# Refining an antibody against a polymerase beta nucleotidyltransferase domain

The target, a polymerase beta nucleotidyltransferase domain-containing protein from the Microgenomates group: MSPHLQSEVTSITRQLISKYRPVKIILFGSGARNDPHANDLDFLIIKNDVPNRSLDRMRQVRSLVQKKAAADFLIMTEFELQERISLQDPFALQITQHGQLLYG

The starting antibody Fv: VH: EVQLVQSGAEVKKPGESLKISCQAFGYNFLQYKIEWIRQMPGQGLEWIGLIVPLVGITNYNENFKGQATLSADKSSSTAYLQWSSLKASDTAMYFCARSDNGVLKEHAFDYWGQGTMVTVSS VL: DVVMTQTPLSLPVTPGEPASISCTSGQSFLHSDGNTYRHWYLQKPGQSPKLLIYKVSNRASGVPDRFSGSGSGTDFTLKISRVEAEDVGVYFCSQSSQLSTTFGQGTKLEIK

The two are predicted to dock like this:
């Protein structure tokens, strides 16, 4: 991960903590593996008091965060993440096995 | 090989500050937490706090908030513990340790520094 | 301030005999993912602590099979099937989360 992307991860994380107040922030995908070829950032945000629809959650986060790099946000409750793990959802397992916990 | 190398022993007077270092070798410093533990002479282990070096986020044992400050330098793969206004009761061996920063990982301290003895006496 | 209680605090053992150390938390606690993050460390004289057992029952790399861990709920146990002279030191249990760790008081194992 380039110094520019590292700085962007730090910036996005700090904005989320102050403006969104999540339970956890997890970096996943190529950025979490510290891949030198990484060019996108993928964040899983855990927060319990959120709208039911995933798109509404993503719109809330995008309205709060100023970013200079491509970043995708996925928002789940603690229960939703636990439920996907218990069902052995390959996507949830990949995030929990290879993701980096930035906050929480 | 994974190794954490700490700065040398220090002798301090009450009221002085402390800064000890923990330099990481043999692994990707940005993929792990660094946690700090102290051990007063003849006593057990006390957890001080942790830092996530990638983002500089910290969490502290409530008993040490306002006294301990954790930081990391990504370019040198080095974590730091600062301690303000030392007291004689802060005499202890100070350890850094690595823990996995994954979501479903052990969160155990798999590698420890050699320790830094800090003596606070008048 | 310590929630974790170890028994015994001092454990003199004859070489070749078994040993058992108990650790009790004041509250039964599972991490939100359903795992118990309970570990054992050994601090040999003059050394840093080293990971012995992680997540209740898993031996760390290089740890002899005479060491075993078990337990559930508030109680977990470290057993040594046959104590050897190299096993002397202080054993610490711990409970970890992603945010913090708490240690037991330690158990000093000695050869008598």
């Amino acid at each position: 991960m380039s110094p520019h992307l590292q700085s962007e991860v730090t910036s996005i994380t700090r904005q989320l903590i102050s403006k969104y107040r999540p339970v956890k922030i997890i970096l996943f995908g190529s950025g979490a593996r510290n891949d030198p070829h990484a060019n996108d950032l993928d964040f899983l945000i855990i927060k319990n008091d959120v709208p039911n629809r995933s798109l509404d959650r993503m719109r809330q986060v995008r309205s709060l965060v100023q970013k200079k790099a491509a970043a995708d946000f996925l928002i789940m409750t603690e229960f939703e993440l636990q439920e996907r793990i218990s069902l052995q959802d390959p996507f949830a397992l990949q995030i929990t096995q290879h993701g980096q916990l930035l906050y929480g | 090989e994974v190794q954490l190398v700490q700065s040398g022993a220090e002798v301090k007077k009450p009221g002085e500050s402390l800064k000890i270092s923990c330099q990481a070798f043999g692994y990707n410093f940005l993929q792990y937490k660094i946690e700090w533990i102290r051990q007063m002479p003849g006593q057990g282990l006390e957890w001080i706090g942790l830092i996530v070096p990638l983002v500089g986020i910290t969490n502290y044992n409530e008993n040490f908030k306002g006294q301990a400050t954790l930081s990391a330098d990504k370019s040198s793969s080095t974590a730091y513990l600062q301690w303000s206004s030392l007291k004689a009761s802060d005499t202890a061996m100070y350890f850094c340790a690595r823990s996995d920063n994954g979501v479903l990982k052990e969160h155990a301290f798999d590698y420890w520094g050699q320790g830094t003895m800090v003596t606070v006496s008048s | 301030d310590v929630v974790m209680t170890q028994t015994p605090l001092s454990l003199p053992v004859t070489p070749g005999e078994p040993a058992s150390i108990s650790c009790t938390s004041g509250q039964s606690f599972l991490h939100s993912d359903g795992n118990t993050y309970r570990h054992w460390y050994l601090q040999k004289p003059g050394q840093s602590p080293k990971l012995l057992i992680y997540k209740v029952s898993n031996r760390a790399s290089g740890v002899p099979d005479r060491f075993s861990g078990s337990g559930s709920g508030t109680d977990f146990t470290l057993k040594i099937s046959r104590v050897e002279a190299e096993d002397v030191g202080v054993y610490f249990c711990s409970q970890s989360s992603q945010l913090s760790t708490t240690f037991g008081q330690g158990t000093k194992l000695e050869i008598k």

H: and L: mark the antibody's heavy and light chains, each numbered sequentially, and unprefixed residues belong to the target. CDR-H2 lies against a helix bearing Q6, V9, T10, T13 and I17, and against L102 and Y103 in the final strand. CDR-H3 meets that strand at L101 and another helix at T96 and Q97, while CDR-L3 reaches the terminal G104.

All structures and binding outcomes here are computer predictions, not measurements.

## 1. H:V55->I + H:L104->V

H:V55 nestles among V9, T13 and L102, while H:L104 rests on T96 and shares a backbone hydrogen bond with it. Predicted binding with this pair worsens sharply. The model cannot place the antibody reliably. Both changes preserve hydrophobicity, so shape may matter at either position.

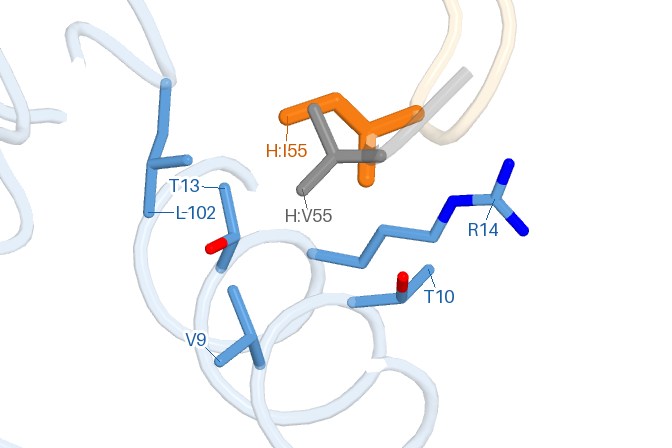
H:V55->I near V9, T13 and L102, with the old side chain gray, the new one orange and target residues blue. The close-ups each come from a single predicted structure, whose polar contacts are dashed; the text follows the consensus of the predictions, so the two can differ.

## 2. H:N28->W + H:I57->K

H:N28 grazes N34, and H:I57 lies against I17 and Y103. The pair's predicted affinity falls far below that of the best design so far. No dependable complex emerges. Tryptophan's bulk or lysine's charge on a hydrophobic patch could be responsible.

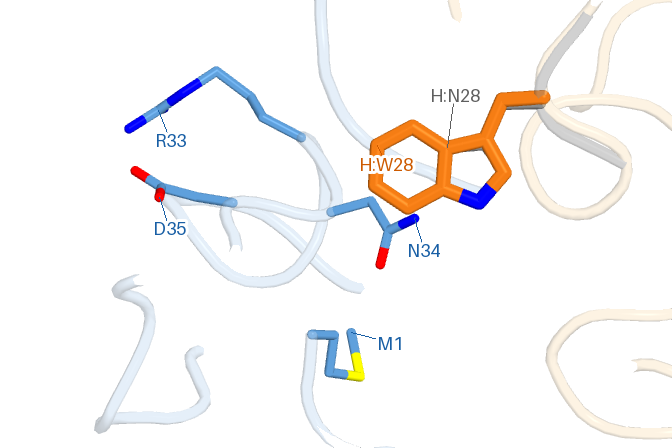
H:N28->W near R33 and N34, overlaid on the earlier pose.

## 3. L:L99->N

L:L99 touches G104. The model predicts improved binding, and the substitution is kept. Asparagine makes no stable target contact, so the contacts leave the gain unexplained, though a polar residue may suit the charged chain end.

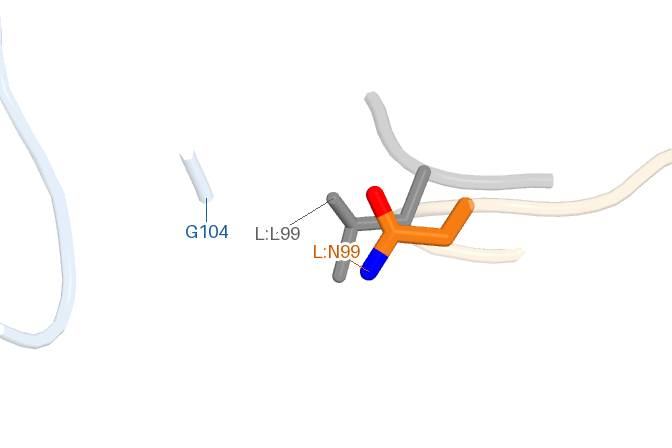
L:L99->N beside G104.

## 4. H:N101->E + L:N99->L

H:N101 hydrogen-bonds to the L101 backbone through both its own backbone and its side chain, while L:N99 has no regular partner. For this variant, predicted binding deteriorates greatly. The pose becomes uncertain. Since the starting design accommodates L:L99, suspicion falls on glutamate, whose side chain lacks asparagine's hydrogen-bond donor.

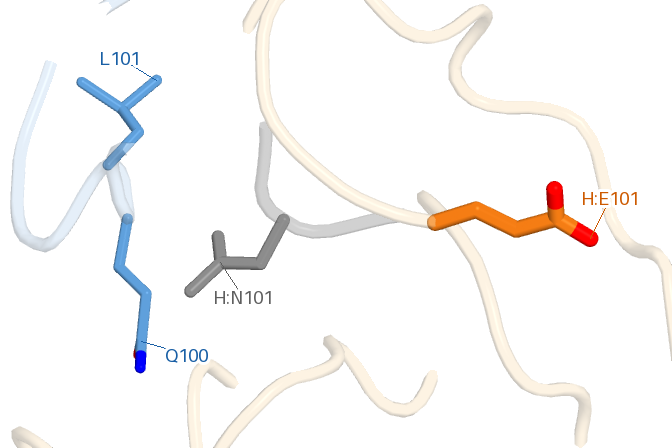
H:N101->E near Q100 and L101, overlaid on the earlier pose.

## 5. H:L54->I

H:L54 leans on Q6 and V9, and its backbone hydrogen-bonds to T10. The computed verdict is greatly reduced binding. No convincing arrangement is found. Isoleucine branches closer to the backbone than leucine and may fit this helix less comfortably.

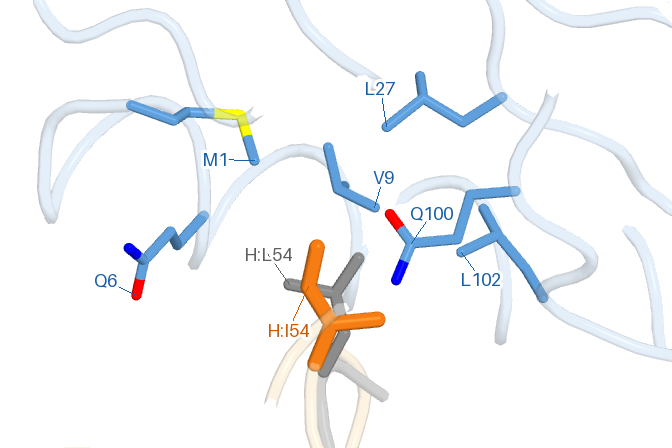
H:L54->I near Q6, V9 and L102.

## 6. H:K105->M

H:K105 initially bonds to the Q97 backbone but has no persistent contact in the best design so far. Predicted binding with methionine worsens. It finds no partner either. L:Q98 gains a bond to the V23 backbone, but H:V55 leaves L102 and H:N101 loses its backbone pairing with L101, suggesting an indirect cost.

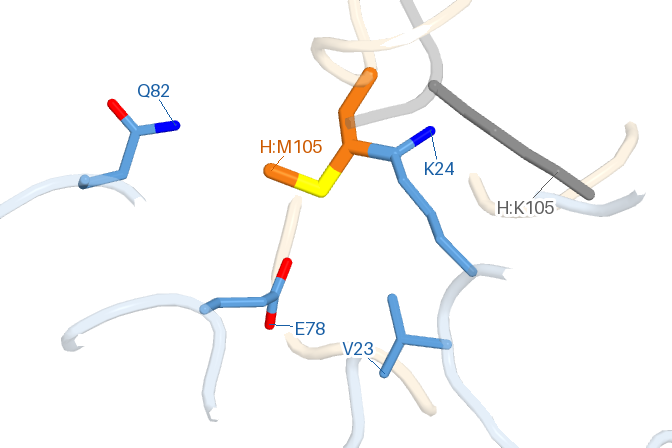
H:K105->M near K24, E78 and Q82, with the old binder overlaid on the new pose.

## 7. H:N101->Y + L:D33->N

H:N101 bonds to the L101 backbone, whereas L:D33 only brushes Q82. The modelled affinity trails that of the best design so far by a wide margin. The antibody's placement is unresolved. Replacing a compact, bonded amide with a ring seems the likelier cause.

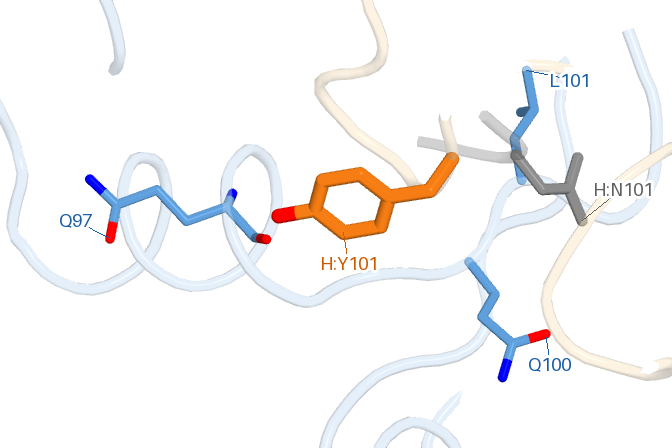
H:N101->Y near Q97, Q100 and L101, overlaid on the earlier pose.

## 8. H:L30->I + H:V52->R

H:L30 contacts Q6, while H:V52 scarcely reaches L101 and L102. The model predicts much improved binding, and both substitutions carry forward.

H:I30 still meets Q6. H:R52 lies along L101 and L102 and hydrogen-bonds to the L101 backbone. Elsewhere, H:L104 regains its backbone bond with T96, L:N99 bonds to G104, and H:I57 leaves I17. Arginine's long stem and donor-rich tip plausibly suit a strand offering both leucines and backbone oxygens, although neither change is tested alone.

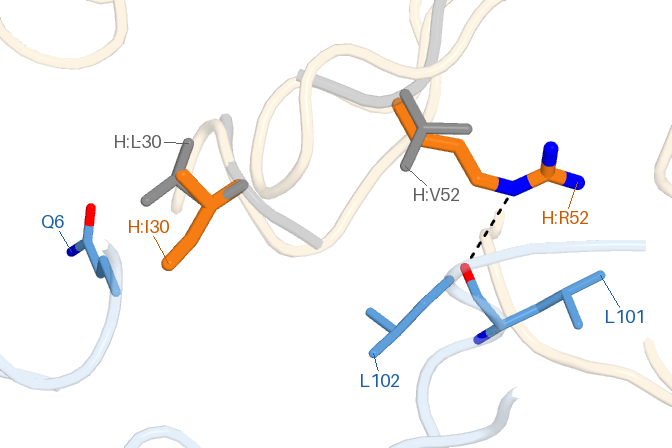
H:L30->I + H:V52->R near Q6, L101 and L102.

## 9. H:R52->W + H:L104->T

H:R52 engages L101 and L102, and H:L104 holds T96. For this variant, binding is expected to deteriorate severely. No trustworthy pose remains. Rigid tryptophan may not follow arginine's path, and threonine offers less hydrophobic surface than leucine.

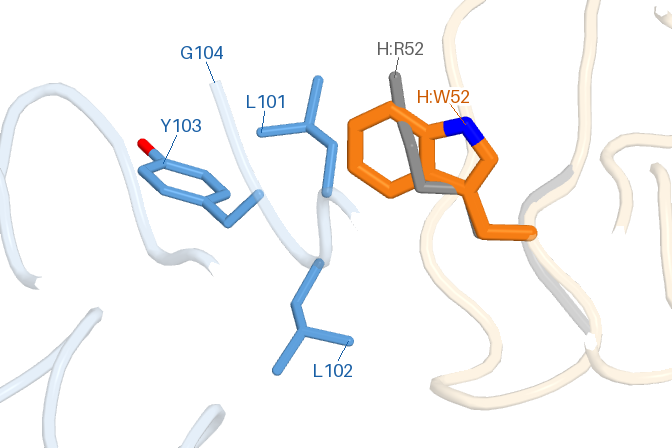
H:R52->W near L101, L102 and Y103, overlaid on the earlier pose.

## 10. H:I30->D + H:I57->D

H:I30 sits against Q6, and H:I57 against Y103. The predicted result is greatly reduced binding. H:D30 only skims Q6 and Q100, though H:D57 retains Y103. H:V55 gains T10, but both it and H:R52 lose L102. Partly burying either carboxylate probably carries a cost.

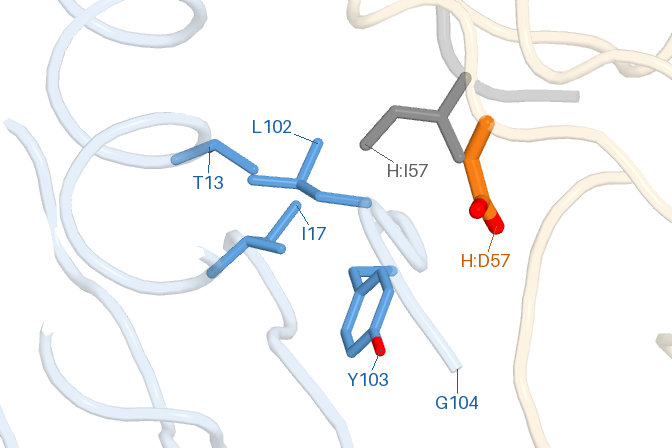
H:I57->D near I17, L102 and Y103.

## 11. H:R52->T + H:L54->I

H:R52 spans L101 and L102, while H:L54 contacts Q6, V9 and T10. Modelled binding with this pair worsens steeply. H:T52 hardly reaches the strand, and H:I54 trades Q6 for L102. H:I30 gains a bond to Q100, but H:L104 loses its T96 bond and L:Q98 leaves L101. Threonine looks too short, yet H:L54->I already fares poorly alone, so either may contribute.

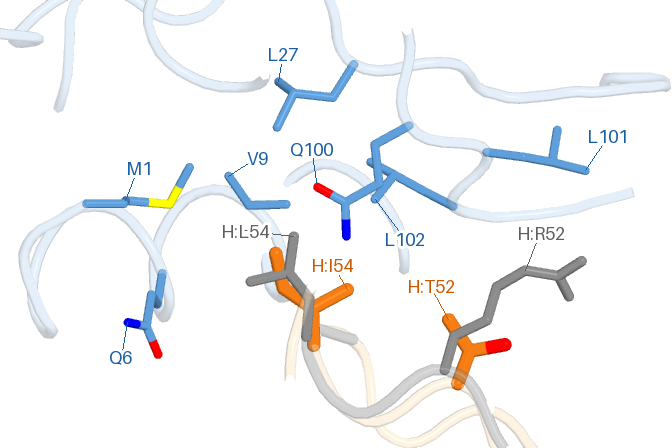
H:R52->T + H:L54->I near Q6, V9, L101 and L102.

## 12. H:L54->M + H:G102->D

H:L54 lies on Q6 and V9, and H:G102 has only faint contact with T96 and G99. The pair's computed affinity trails that of the best design so far. H:M54 keeps V9 and T10 and reaches L27, Q100 and L102, while H:D102 meets Q97. The wider contacts do not explain the decline, though losing Q6 or adding a charge might.

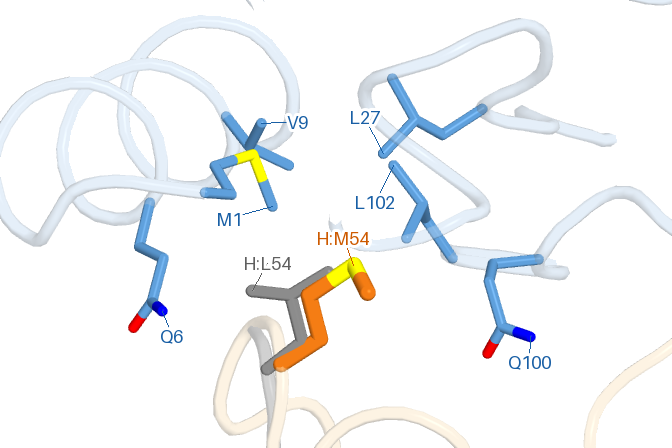
H:L54->M near V9, L27, Q100 and L102.

## 13. H:R52->Y

H:R52 covers L101 and L102 and bonds to the L101 backbone. The model predicts strongly impaired binding. Tyrosine instead meets Y103 and bonds to G104, and the antibody shifts. H:V55 gains T10 and H:I57 regains I17, but H:I30 loses Q6 and H:L54 loses V9 and T10. The ring apparently cannot replace arginine without disturbing the hold on the helix.

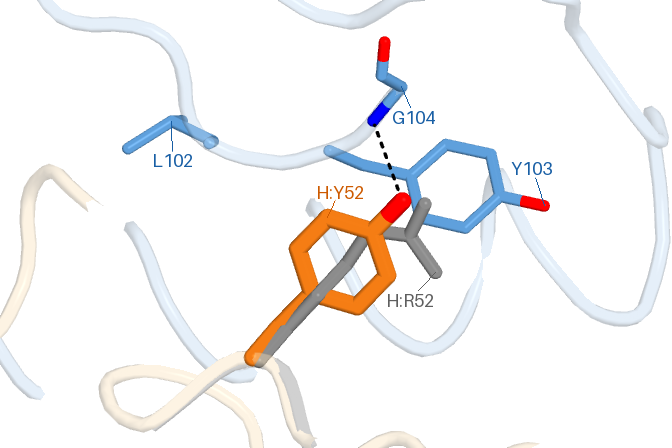
H:R52->Y near L102, Y103 and G104, with the old binder overlaid on the new pose.

## 14. H:I57->L + H:L104->I

H:I57 touches Y103, and H:L104 contacts and bonds with T96. For this variant, predicted binding stays about the same, and the pair is not adopted. Those contacts all survive, suggesting that both positions accept either isomer.

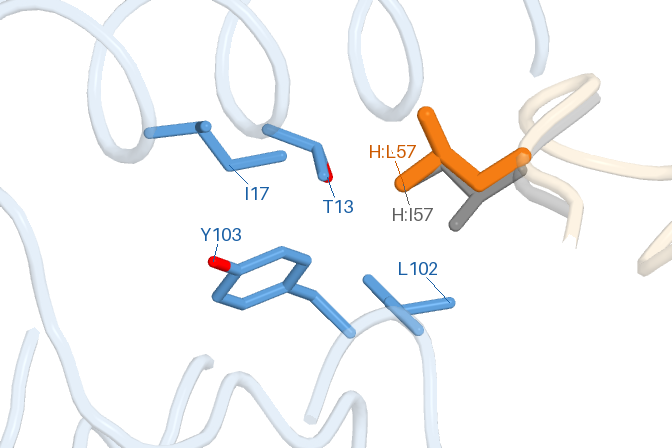
H:I57->L near I17 and Y103.

## 15. L:D33->N

L:D33 lies just within reach of Q82. The computed verdict is essentially unchanged binding, and aspartate stays. Asparagine makes the same marginal contact, so the charge seems unimportant. This further implicates H:N101->Y in variant 7, although the background differs.

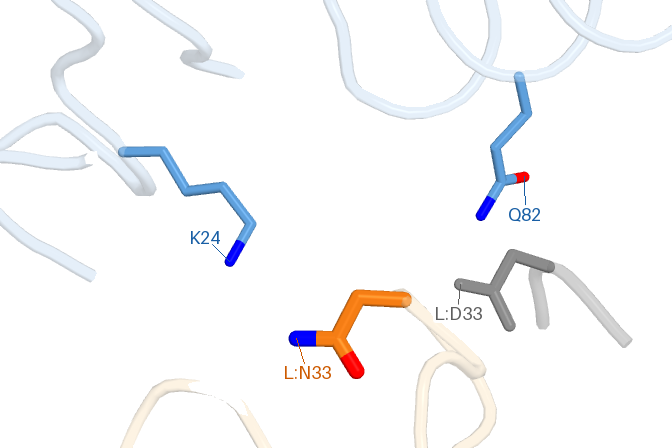
L:D33->N near K24 and Q82, with the old binder overlaid on the new pose.

## 16. L:D33->S

The same aspartate, bordering Q82, now becomes a smaller residue. Predicted binding holds roughly level, and aspartate is again retained. Serine has no lasting contact, while L:Q98 gains a bond to the G104 backbone. Position L:33 appears peripheral.

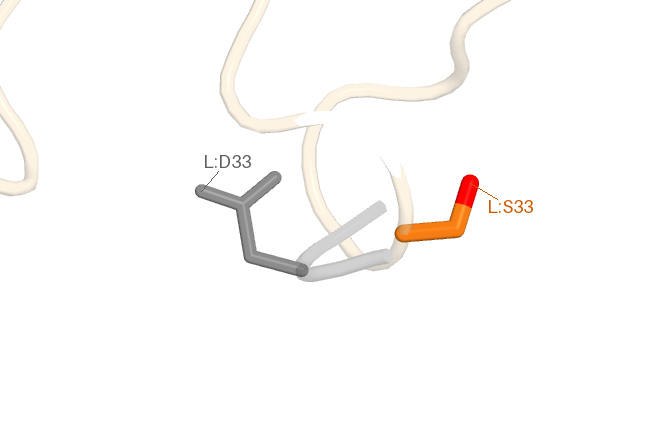
L:D33->S, with the old binder overlaid on the new pose and no target residue close enough to draw.

## 17. H:G102->I + H:E106->S

H:G102 passes lightly by T96 and G99, and H:E106 has no consistent contact. The pair's predicted affinity exceeds that of the best design so far, and both are kept. H:I102 settles against Q97 and H98, while H:S106 remains unengaged. Isoleucine plausibly covers surface that glycine leaves bare, though removing glutamate's charge could also help.

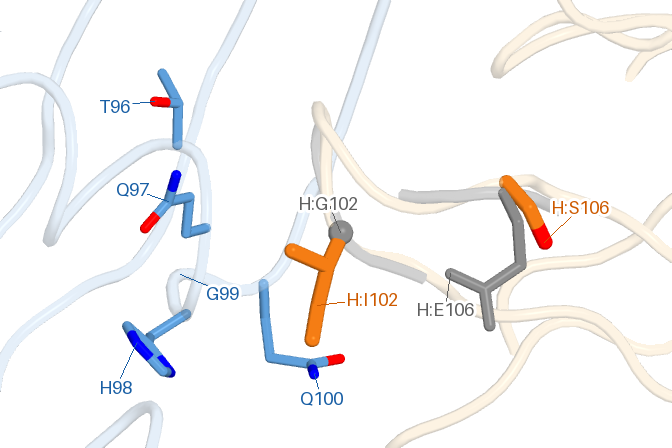
H:G102->I + H:E106->S near T96, Q97 and H98.

## 18. H:Q31->L + H:N101->L

H:Q31 now rests on Q100 and bonds to it through its backbone, while H:N101 bonds to both Q100 and L101. The model predicts severely impaired binding. It settles on no credible complex. Leucine cannot supply asparagine's side-chain hydrogen bonds, a likely cause, though H:Q31->L may contribute.

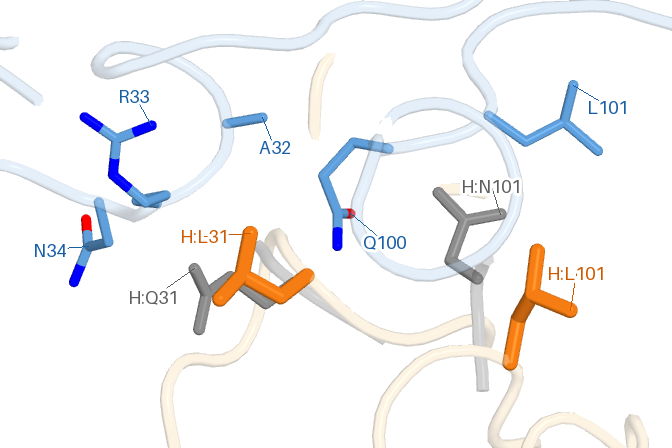
H:Q31->L + H:N101->L near Q100 and L101, overlaid on the earlier pose.

## What this target wants

The best design overall is variant 17, carrying H:L30->I + H:V52->R + H:G102->I + H:E106->S + L:L99->N. It is predicted to bind far better than the start, with a confidently modelled interface.

Its sequence: VH: EVQLVQSGAEVKKPGESLKISCQAFGYNFIQYKIEWIRQMPGQGLEWIGLIRPLVGITNYNENFKGQATLSADKSSSTAYLQWSSLKASDTAMYFCARSDNIVLKSHAFDYWGQGTMVTVSS VL: DVVMTQTPLSLPVTPGEPASISCTSGQSFLHSDGNTYRHWYLQKPGQSPKLLIYKVSNRASGVPDRFSGSGSGTDFTLKISRVEAEDVGVYFCSQSSQNSTTFGQGTKLEIK

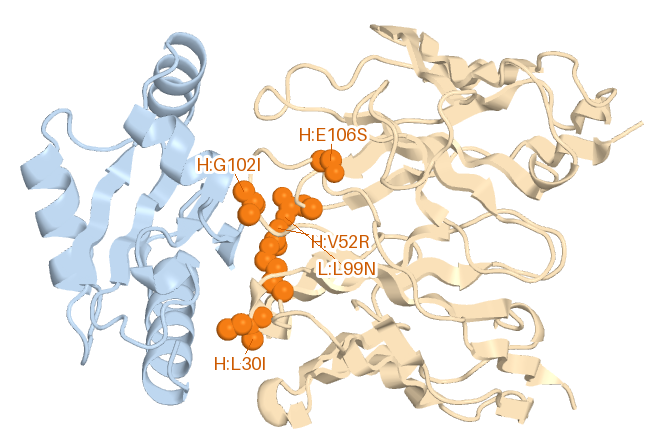
The final complex, with the target pale blue, the binder pale orange and side chains that differ from the start as orange spheres.

The predictions favor hydrogen bonds to the target's final strand, surrounded by well-fitted aliphatic side chains. H:R52 and H:N101 both bond to the L101 backbone, and every variant that replaces either ranks far lower. H:Q31 holds Q100, L:Q98 touches L101, and a polar L:N99 meets G104.

Around that core, the model favors H:I30 and H:L54 at Q6 and V9, H:V55 between T13 and L102, and isoleucine or leucine at H:57 against Y103. In CDR-H3 it favors H:I102 at Q97 and H98, H:V103 near I26, and leucine or isoleucine at H:104 against T96. Position L:33 tolerates aspartate, asparagine or serine.

The predictions argue against isoleucine at H:54, tyrosine at H:52 and methionine at H:105. Evidence from paired substitutions, which is less certain, also discourages charges at H:30 or H:57, smaller residues at H:104, and giving up the amide at H:101.